The surface covered by this antibody Fv is mostly helical. On the target, Phe, Trp, Ile, Met and Leu side chains form a hydrophobic patch, bordered by charged and polar residues and by the C-terminus. The target is a recombinase family protein from Eubacteriales, possibly a single domain of it.

Target sequence: MEGQKREWIYCAIDAPEDSGNTLKDQRQQLMDYAEQMGFEIAGSASDTGRQPFWERSGFCEFIESAKNGRTDILLLASLHCIGHTAMQLAQFQAMAGSLGIEVYSPMTGAMQFCQ

Starting Fv: VH: EVQLVESGGGLVQPGGSLRLSCAASGFTFSDYYMHWVRQAPGKGLEWVGAINVDSGKTNYADSVKGRFTISADTSKNTAYLQMNSLRAEDTAVYYCARTKGRGIGLGLGYWGQGTLVTVSS VL: DIQMTQSPSSLSASVGDRVTITCRASQVIIFLLAWYQQKPGKAPKLLIYAADILESGVPSRFSGSGSGTDFTLTISSLQPEDFATYYCQQSLIFPLTFGQGTKVEIK

Folding the sequences together gives this model.
Amino acid sequence: MEGQKREWIYCAIDAPEDSGNTLKDQRQQLMDYAEQMGFEIAGSASDTGRQPFWERSGFCEFIESAKNGRTDILLLASLHCIGHTAMQLAQFQAMAGSLGIEVYSPMTGAMQFCQ
Amino acid sequence: EVQLVESGGGLVQPGGSLRLSCAASGFTFSDYYMHWVRQAPGKGLEWVGAINVDSGKTNYADSVKGRFTISADTSKNTAYLQMNSLRAEDTAVYYCARTKGRGIGLGLGYWGQGTLVTVSS
Amino acid sequence: DIQMTQSPSSLSASVGDRVTITCRASQVIIFLLAWYQQKPGKAPKLLIYAADILESGVPSRFSGSGSGTDFTLTISSLQPEDFATYYCQQSLIFPLTFGQGTKVEIK
Repeated sequence: MEGQKREWIYCAIDAPEDSGNTLKDQRQQLMDYAEQMGFEIAGSASDTGRQPFWERSGFCEFIESAKNGRTDILLLASLHCIGHTAMQLAQFQAMAGSLGIEVYSPMTGAMQFCQ
Repeated sequence: EVQLVESGGGLVQPGGSLRLSCAASGFTFSDYYMHWVRQAPGKGLEWVGAINVDSGKTNYADSVKGRFTISADTSKNTAYLQMNSLRAEDTAVYYCARTKGRGIGLGLGYWGQGTLVTVSS
Repeated sequence: DIQMTQSPSSLSASVGDRVTITCRASQVIIFLLAWYQQKPGKAPKLLIYAADILESGVPSRFSGSGSGTDFTLTISSLQPEDFATYYCQQSLIFPLTFGQGTKVEIK
């Protein structure tokens, strides 16, 4: 029955507020990419600020979908949406690998993590 | 219904070898990690190792690395634990377990009943 | 490797008591923690995964909480069938590691 990859769109900026509509622009770019790739959209969320990714409310929405087996792909503009330190990115990569989540960006395509 | 049945346990001398089997049914075997977890008498749980059945990639606890080998035979829906150079501290009930989801992150949702391995002179 | 430390190692409680067991990881494991129940002579049984999601068929008196490094299993009203040993386990990275266990005893 289910042959199409289900994806979650995640947008984020470091600023505490999105005064320049950057999140909206990210979302539209990612929606267009998902359509081109033929992904089924499972959900979307966005965050502002510099909290660790696991404390952000929007990222936690994605996590809840992934925990319940409803998400195969996380689509984001770049890994900067997740974090800015090697430690944060390593933690994210370990989490994605542990959950079997593929990570995509329009600029790089699929990013492969350990299983 | 997911079922896991271990077999192959028994008494073995130190330095000896033994192969455990975990026969799996009720799911697509190649979709999941298969794990071995052991419990020495009166002690807690110790993770031994795992195999990603699809890729064949294995991971081991340091305590068994180099002595134990995990493999899987998809034609028989069976995982194996080959135990070599056995020591007294390897005496335990050995469980096989399958992850809740396709990755490892959601814990070990399904367990066999265990098979006892006793390493004794 | 990530060390998992449970507290307490054992406790005595009466039917109807609220029981709280804690688990601490030596490194951040985000939410990738599972809780298991084990009765003597039986295989472990998954109770909670991803820190706070109840496995199917597990009574609602069990709950999990926490993120990062500090996690809690709570039994809101202890029942006779809940006397068992409980283990936490991190599921973020190999090698997977268990806490040492918490034995919940009557009285």

Numbering runs sequentially along each chain and follows no antibody scheme. All structures and binding effects here are computed, not measured, and may be mistaken.

In the starting model, light-chain Ile30, Phe31 and Leu32 cover the patch around target Met95, light-chain Asp52 pairs with target Lys67, and the CDR-H3 backbone hydrogen-bonds to target Ser98. Each variant is made from and compared with the reference, the best design so far.

## Light-chain position 28

Light-chain Val28Thr is predicted to be harmless but no help, so the starting design remains the reference. Valine rests against target Trp54, whereas the similarly sized, more polar threonine only grazes target Gln91. The Trp54 contact from this position appears dispensable.

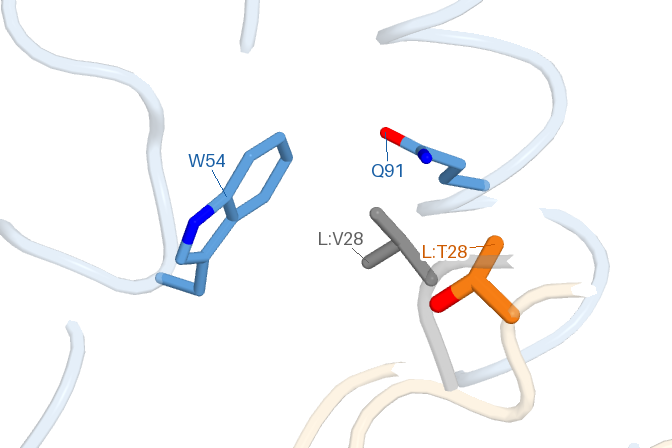
Light-chain Val28Thr near target Trp54 and Gln91, with the old side chain gray, the new one orange and target residues blue. Only one of the repeated predictions is pictured each time, with dashes for its possible hydrogen bonds; some don't hold up in repeat predictions, and the text doesn't count them.

## Light-chain position 53

Light-chain Ile53Arg brings a predicted gain and enters the reference. Isoleucine at this CDR-L2 site simply lies against target Lys67. Arginine preserves that packing and adds a salt bridge to target Glu64 and a hydrogen bond to target Asn68. Its long stem and charged tip probably suit this polar border better than a purely hydrophobic group.

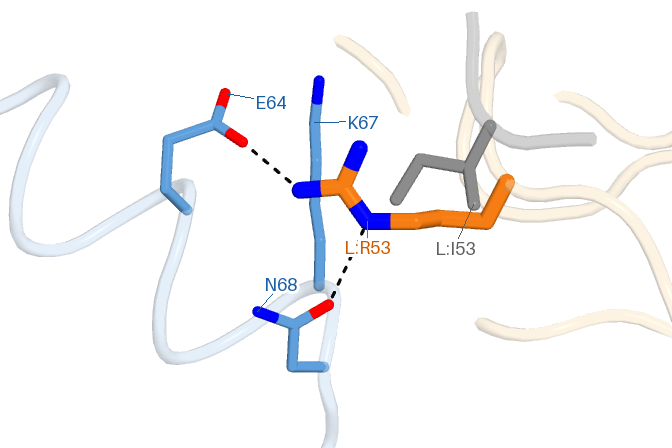
Light-chain Ile53Arg with target Glu64, Lys67 and Asn68.

## Light-chain positions 91 and 93

The predicted effect of light-chain Ser91Asn/Ile93Pro is strongly negative, and the pair is dropped. In the reference, Ser91 brushes target Ser98 and Ile93 sits against target Ala94. The variant cannot be placed reliably on the target, so its contacts are unknown. Proline might distort CDR-L3, or asparagine might crowd it, but their effects cannot be separated.

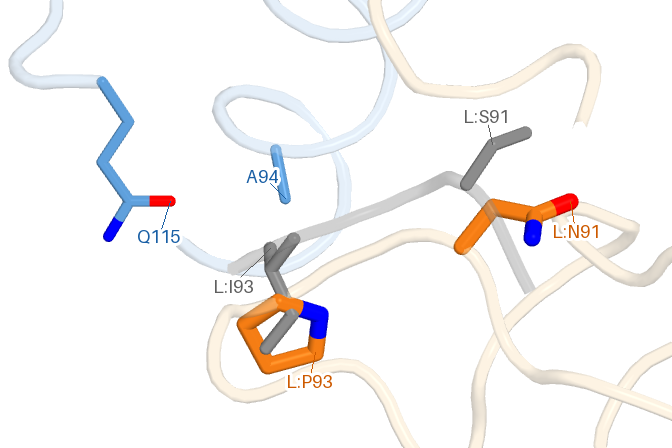
Light-chain Ser91Asn/Ile93Pro with target Ala94 and Gln115.

## Light-chain position 49

Light-chain Tyr49Glu gives a large predicted loss and is not kept. This framework tyrosine makes only glancing contact with target Lys67, too little to explain why the variant has no dependable binding geometry. The ring may support the neighboring loops in a way that glutamate cannot.

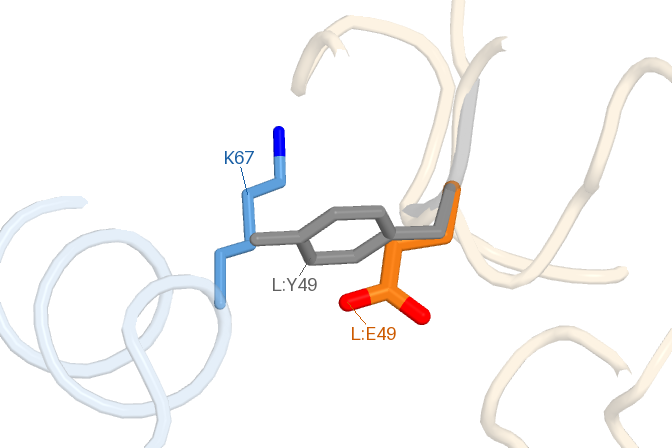
Light-chain Tyr49Glu, overlaid on the reference pose, beside target Lys67.

## Heavy-chain position 57

Heavy-chain Lys57Thr is predicted to be neutral, leaving the reference unchanged. Both residues merely skim target Gln115, so length and charge seem to matter little at this CDR-H2 site.

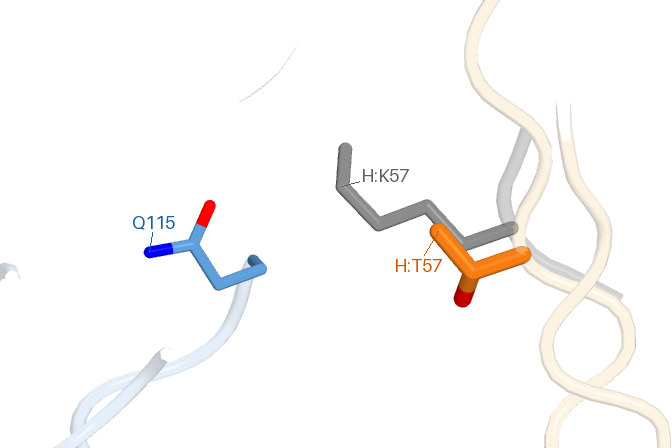
Heavy-chain Lys57Thr beside target Gln115.

## Light-chain positions 32 and 94

Light-chain Leu32Ser/Phe94Asn is predicted to be very harmful, and the reference stands. Leu32 had nestled against target Met95 and Leu99, and Phe94 against target Gln115. With smaller polar residues at both sites, no trustworthy complex emerges. Lost hydrophobic packing is a likely cause, though neither swap can be blamed alone.

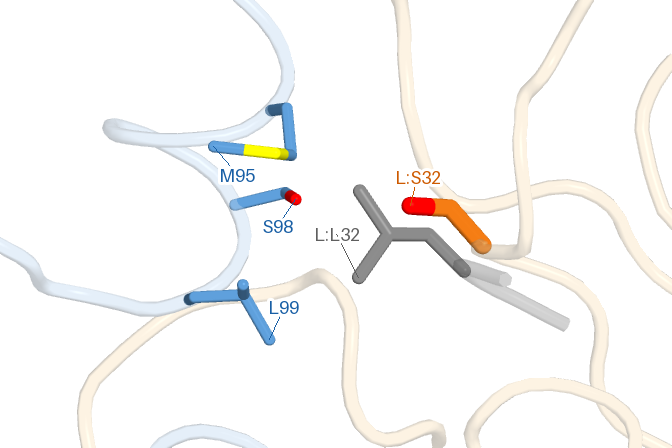
Light-chain Leu32Ser with target Met95, Ser98 and Leu99.

## Light-chain position 50

For light-chain Ala50Met the predicted effect is negative, so alanine stays. Methionine retains the packing against target Lys67, and its backbone hydrogen-bonds to that residue. Elsewhere, however, heavy-chain Ile104 loses both its backbone hydrogen bond and its packing with target Ser98. The added bulk may shift the interface at the expense of CDR-H3.

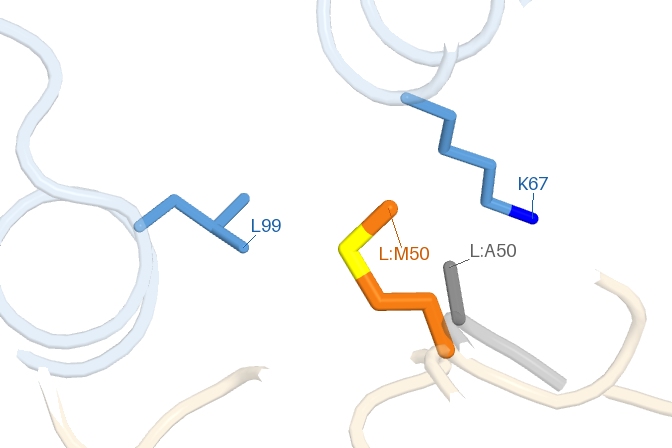
Light-chain Ala50Met with target Lys67 and Leu99.

## Heavy-chain position 106

Heavy-chain Leu106Ile makes essentially no predicted difference and is not carried forward. Either isomer leans on target Leu99, while the backbone hydrogen bond of heavy-chain Ile104 moves from target Ser98 to Gly97. A change in branching apparently yields an equivalent fit.

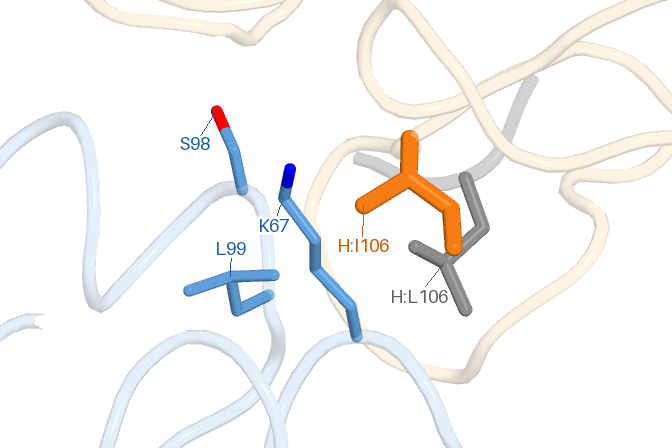
Heavy-chain Leu106Ile with target Lys67, Ser98 and Leu99.

## Heavy-chain positions 99 and 106

Heavy-chain Thr99Ser/Leu106Trp is predicted to be helpful, and both swaps join the reference. Heavy-chain residue 99 has no persistent target contact before or after. Where leucine met only target Leu99, tryptophan spans target Lys67 and Leu99 and hydrogen-bonds to the Leu99 backbone. The broad indole ring, with its NH donor, plausibly explains the gain, but an indirect contribution from serine cannot be excluded.

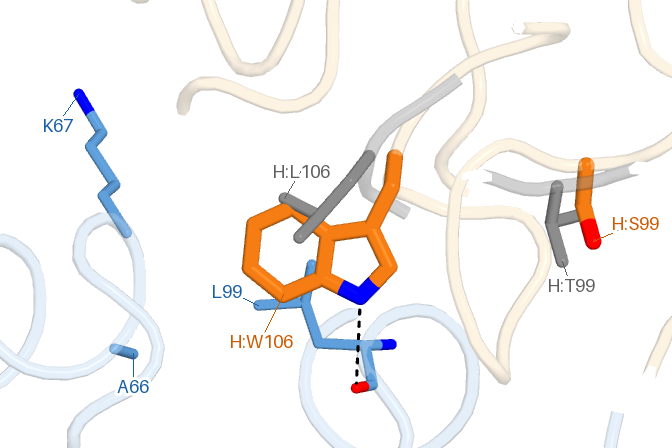
Heavy-chain Thr99Ser/Leu106Trp with target Ala66, Lys67 and Leu99.

## Light-chain position 32

Light-chain Leu32Phe produces a large predicted loss, and leucine is retained. Phenylalanine still meets target Met95 and Leu99 and also reaches target Ser98, which gains a hydrogen bond with the backbone of light-chain Leu92. Yet heavy-chain Trp106 loses its bond to the target Leu99 backbone. The ring may crowd a site that both chains share, although the contacts alone do not account for so large an effect.

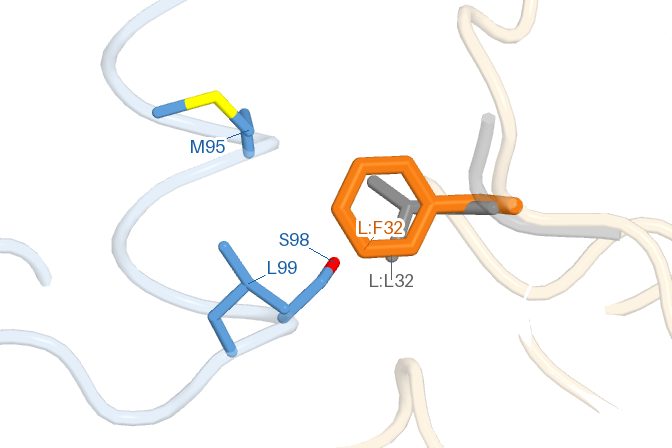
Light-chain Leu32Phe with target Met95, Ser98 and Leu99.

## Light-chain position 91

With light-chain Ser91Gly the predicted effect is neutral, and the reference keeps serine. A faint contact with target Ser98 gives way to hydrogen bonds to it from the backbone of light-chain Gly91 and Leu92. The serine side chain thus seems unnecessary, and the flexibility of glycine may offset the new bonds.

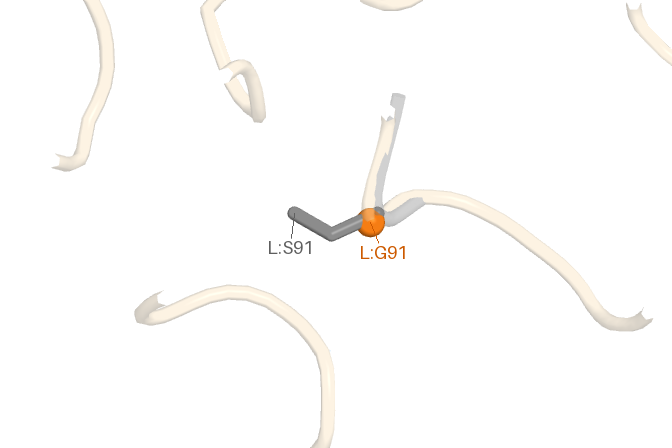
Light-chain Ser91Gly, with no target residue near enough to be drawn.

## Heavy-chain position 33 and light-chain position 53

Heavy-chain Tyr33Asp/light-chain Arg53Ile is predicted to be harmful, and neither swap is adopted. Tyrosine hydrogen-bonds to the backbone of target Gln115, while aspartate finds no lasting partner. Isoleucine keeps the packing against target Lys67 but gives up arginine's links to target Glu64 and Asn68. Undoing the earlier gain probably contributes to the loss, while the share due to aspartate is unknown.

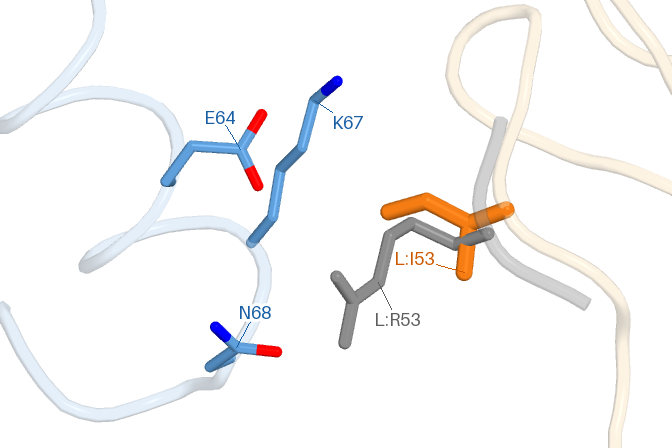
Light-chain Arg53Ile with target Glu64, Lys67 and Asn68.

## Light-chain positions 31 and 32

Light-chain Phe31Glu/Leu32Asn has a strongly negative predicted effect and is set aside. In the reference, Phe31 covers target Ile63, Lys67 and Leu99, and Leu32 covers target Met95 and Leu99. The variant's placement is too uncertain to assign contacts. Burying charged and polar groups against this largely hydrophobic surface is presumably costly, though the cost cannot be divided between the swaps.

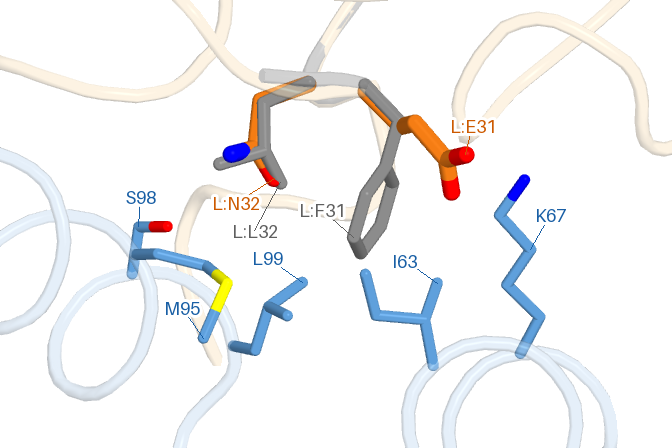
Light-chain Phe31Glu/Leu32Asn, overlaid on the reference pose, with target Ile63, Lys67, Met95, Ser98 and Leu99.

## Heavy-chain position 103

Heavy-chain Gly103Arg yields a predicted gain, and this variant becomes the reference. Glycine scarcely reaches target Ser98. Arginine hydrogen-bonds to the backbone of target Gly97 and lies along target Leu99 and Gly100. A target helix ends here, and the exposed carbonyls at such an end probably suit a positively charged hydrogen-bond donor.

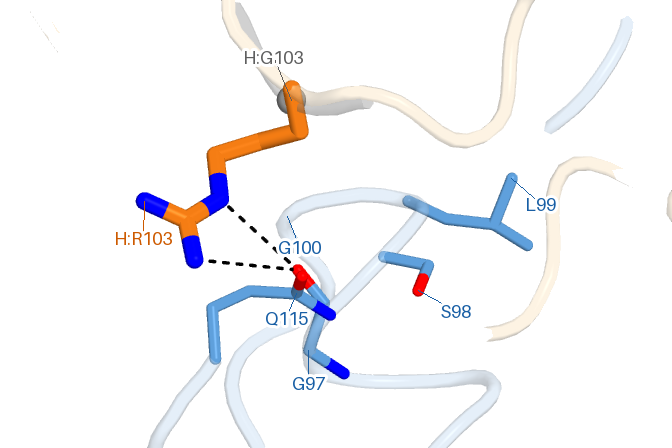
Heavy-chain Gly103Arg with target Gly97, Ser98, Leu99, Gly100 and Gln115.

## The resulting design and the target's preferences

The best design overall combines light-chain Ile53Arg with heavy-chain Thr99Ser/Gly103Arg/Leu106Trp. Its predicted gain over the start is large, and its interface is modelled with confidence.

Final Fv: VH: EVQLVESGGGLVQPGGSLRLSCAASGFTFSDYYMHWVRQAPGKGLEWVGAINVDSGKTNYADSVKGRFTISADTSKNTAYLQMNSLRAEDTAVYYCARSKGRRIGWGLGYWGQGTLVTVSS VL: DIQMTQSPSSLSASVGDRVTITCRASQVIIFLLAWYQQKPGKAPKLLIYAADRLESGVPSRFSGSGSGTDFTLTISSLQPEDFATYYCQQSLIFPLTFGQGTKVEIK

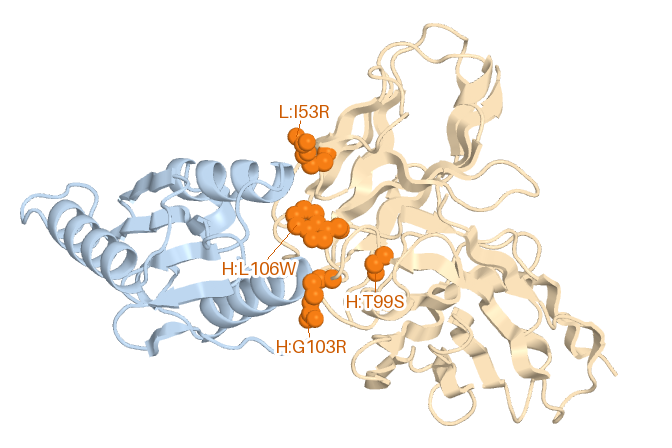
The whole final complex, with the target pale blue, the binder pale orange and side chains that differ from the start as orange spheres.

The predictions favor a hydrophobic center, with light-chain Ile30, Phe31 and Leu32 covering target Phe53, Trp54, Ile63, Met95 and Leu99. Leucine is preferred at light-chain 32, where phenylalanine alone and polar residues within paired swaps all bring large predicted losses. At the polar border, light-chain Asp52 pairs with target Lys67, and arginine is favored at light-chain 53. In the final model this arginine retains its contacts with target Lys67 and Asn68, though not the Glu64 salt bridge.

Around target Gly97 to Gly100, the predictions favor CDR-H3 side chains that both pack and donate hydrogen bonds to the target backbone: heavy-chain Arg103 and Trp106, the latter assessed only alongside heavy-chain Ser99. They flank heavy-chain Ile104 and Gly105, whose backbone holds target Ser98.

Light-chain Val28Thr and Ser91Gly and heavy-chain Lys57Thr appear tolerated without benefit. In the light chain, the predictions argue against methionine's bulk at 50, glutamate in place of Tyr49, the Ser91Asn/Ile93Pro pair, and polar replacements over the target's hydrophobic patch.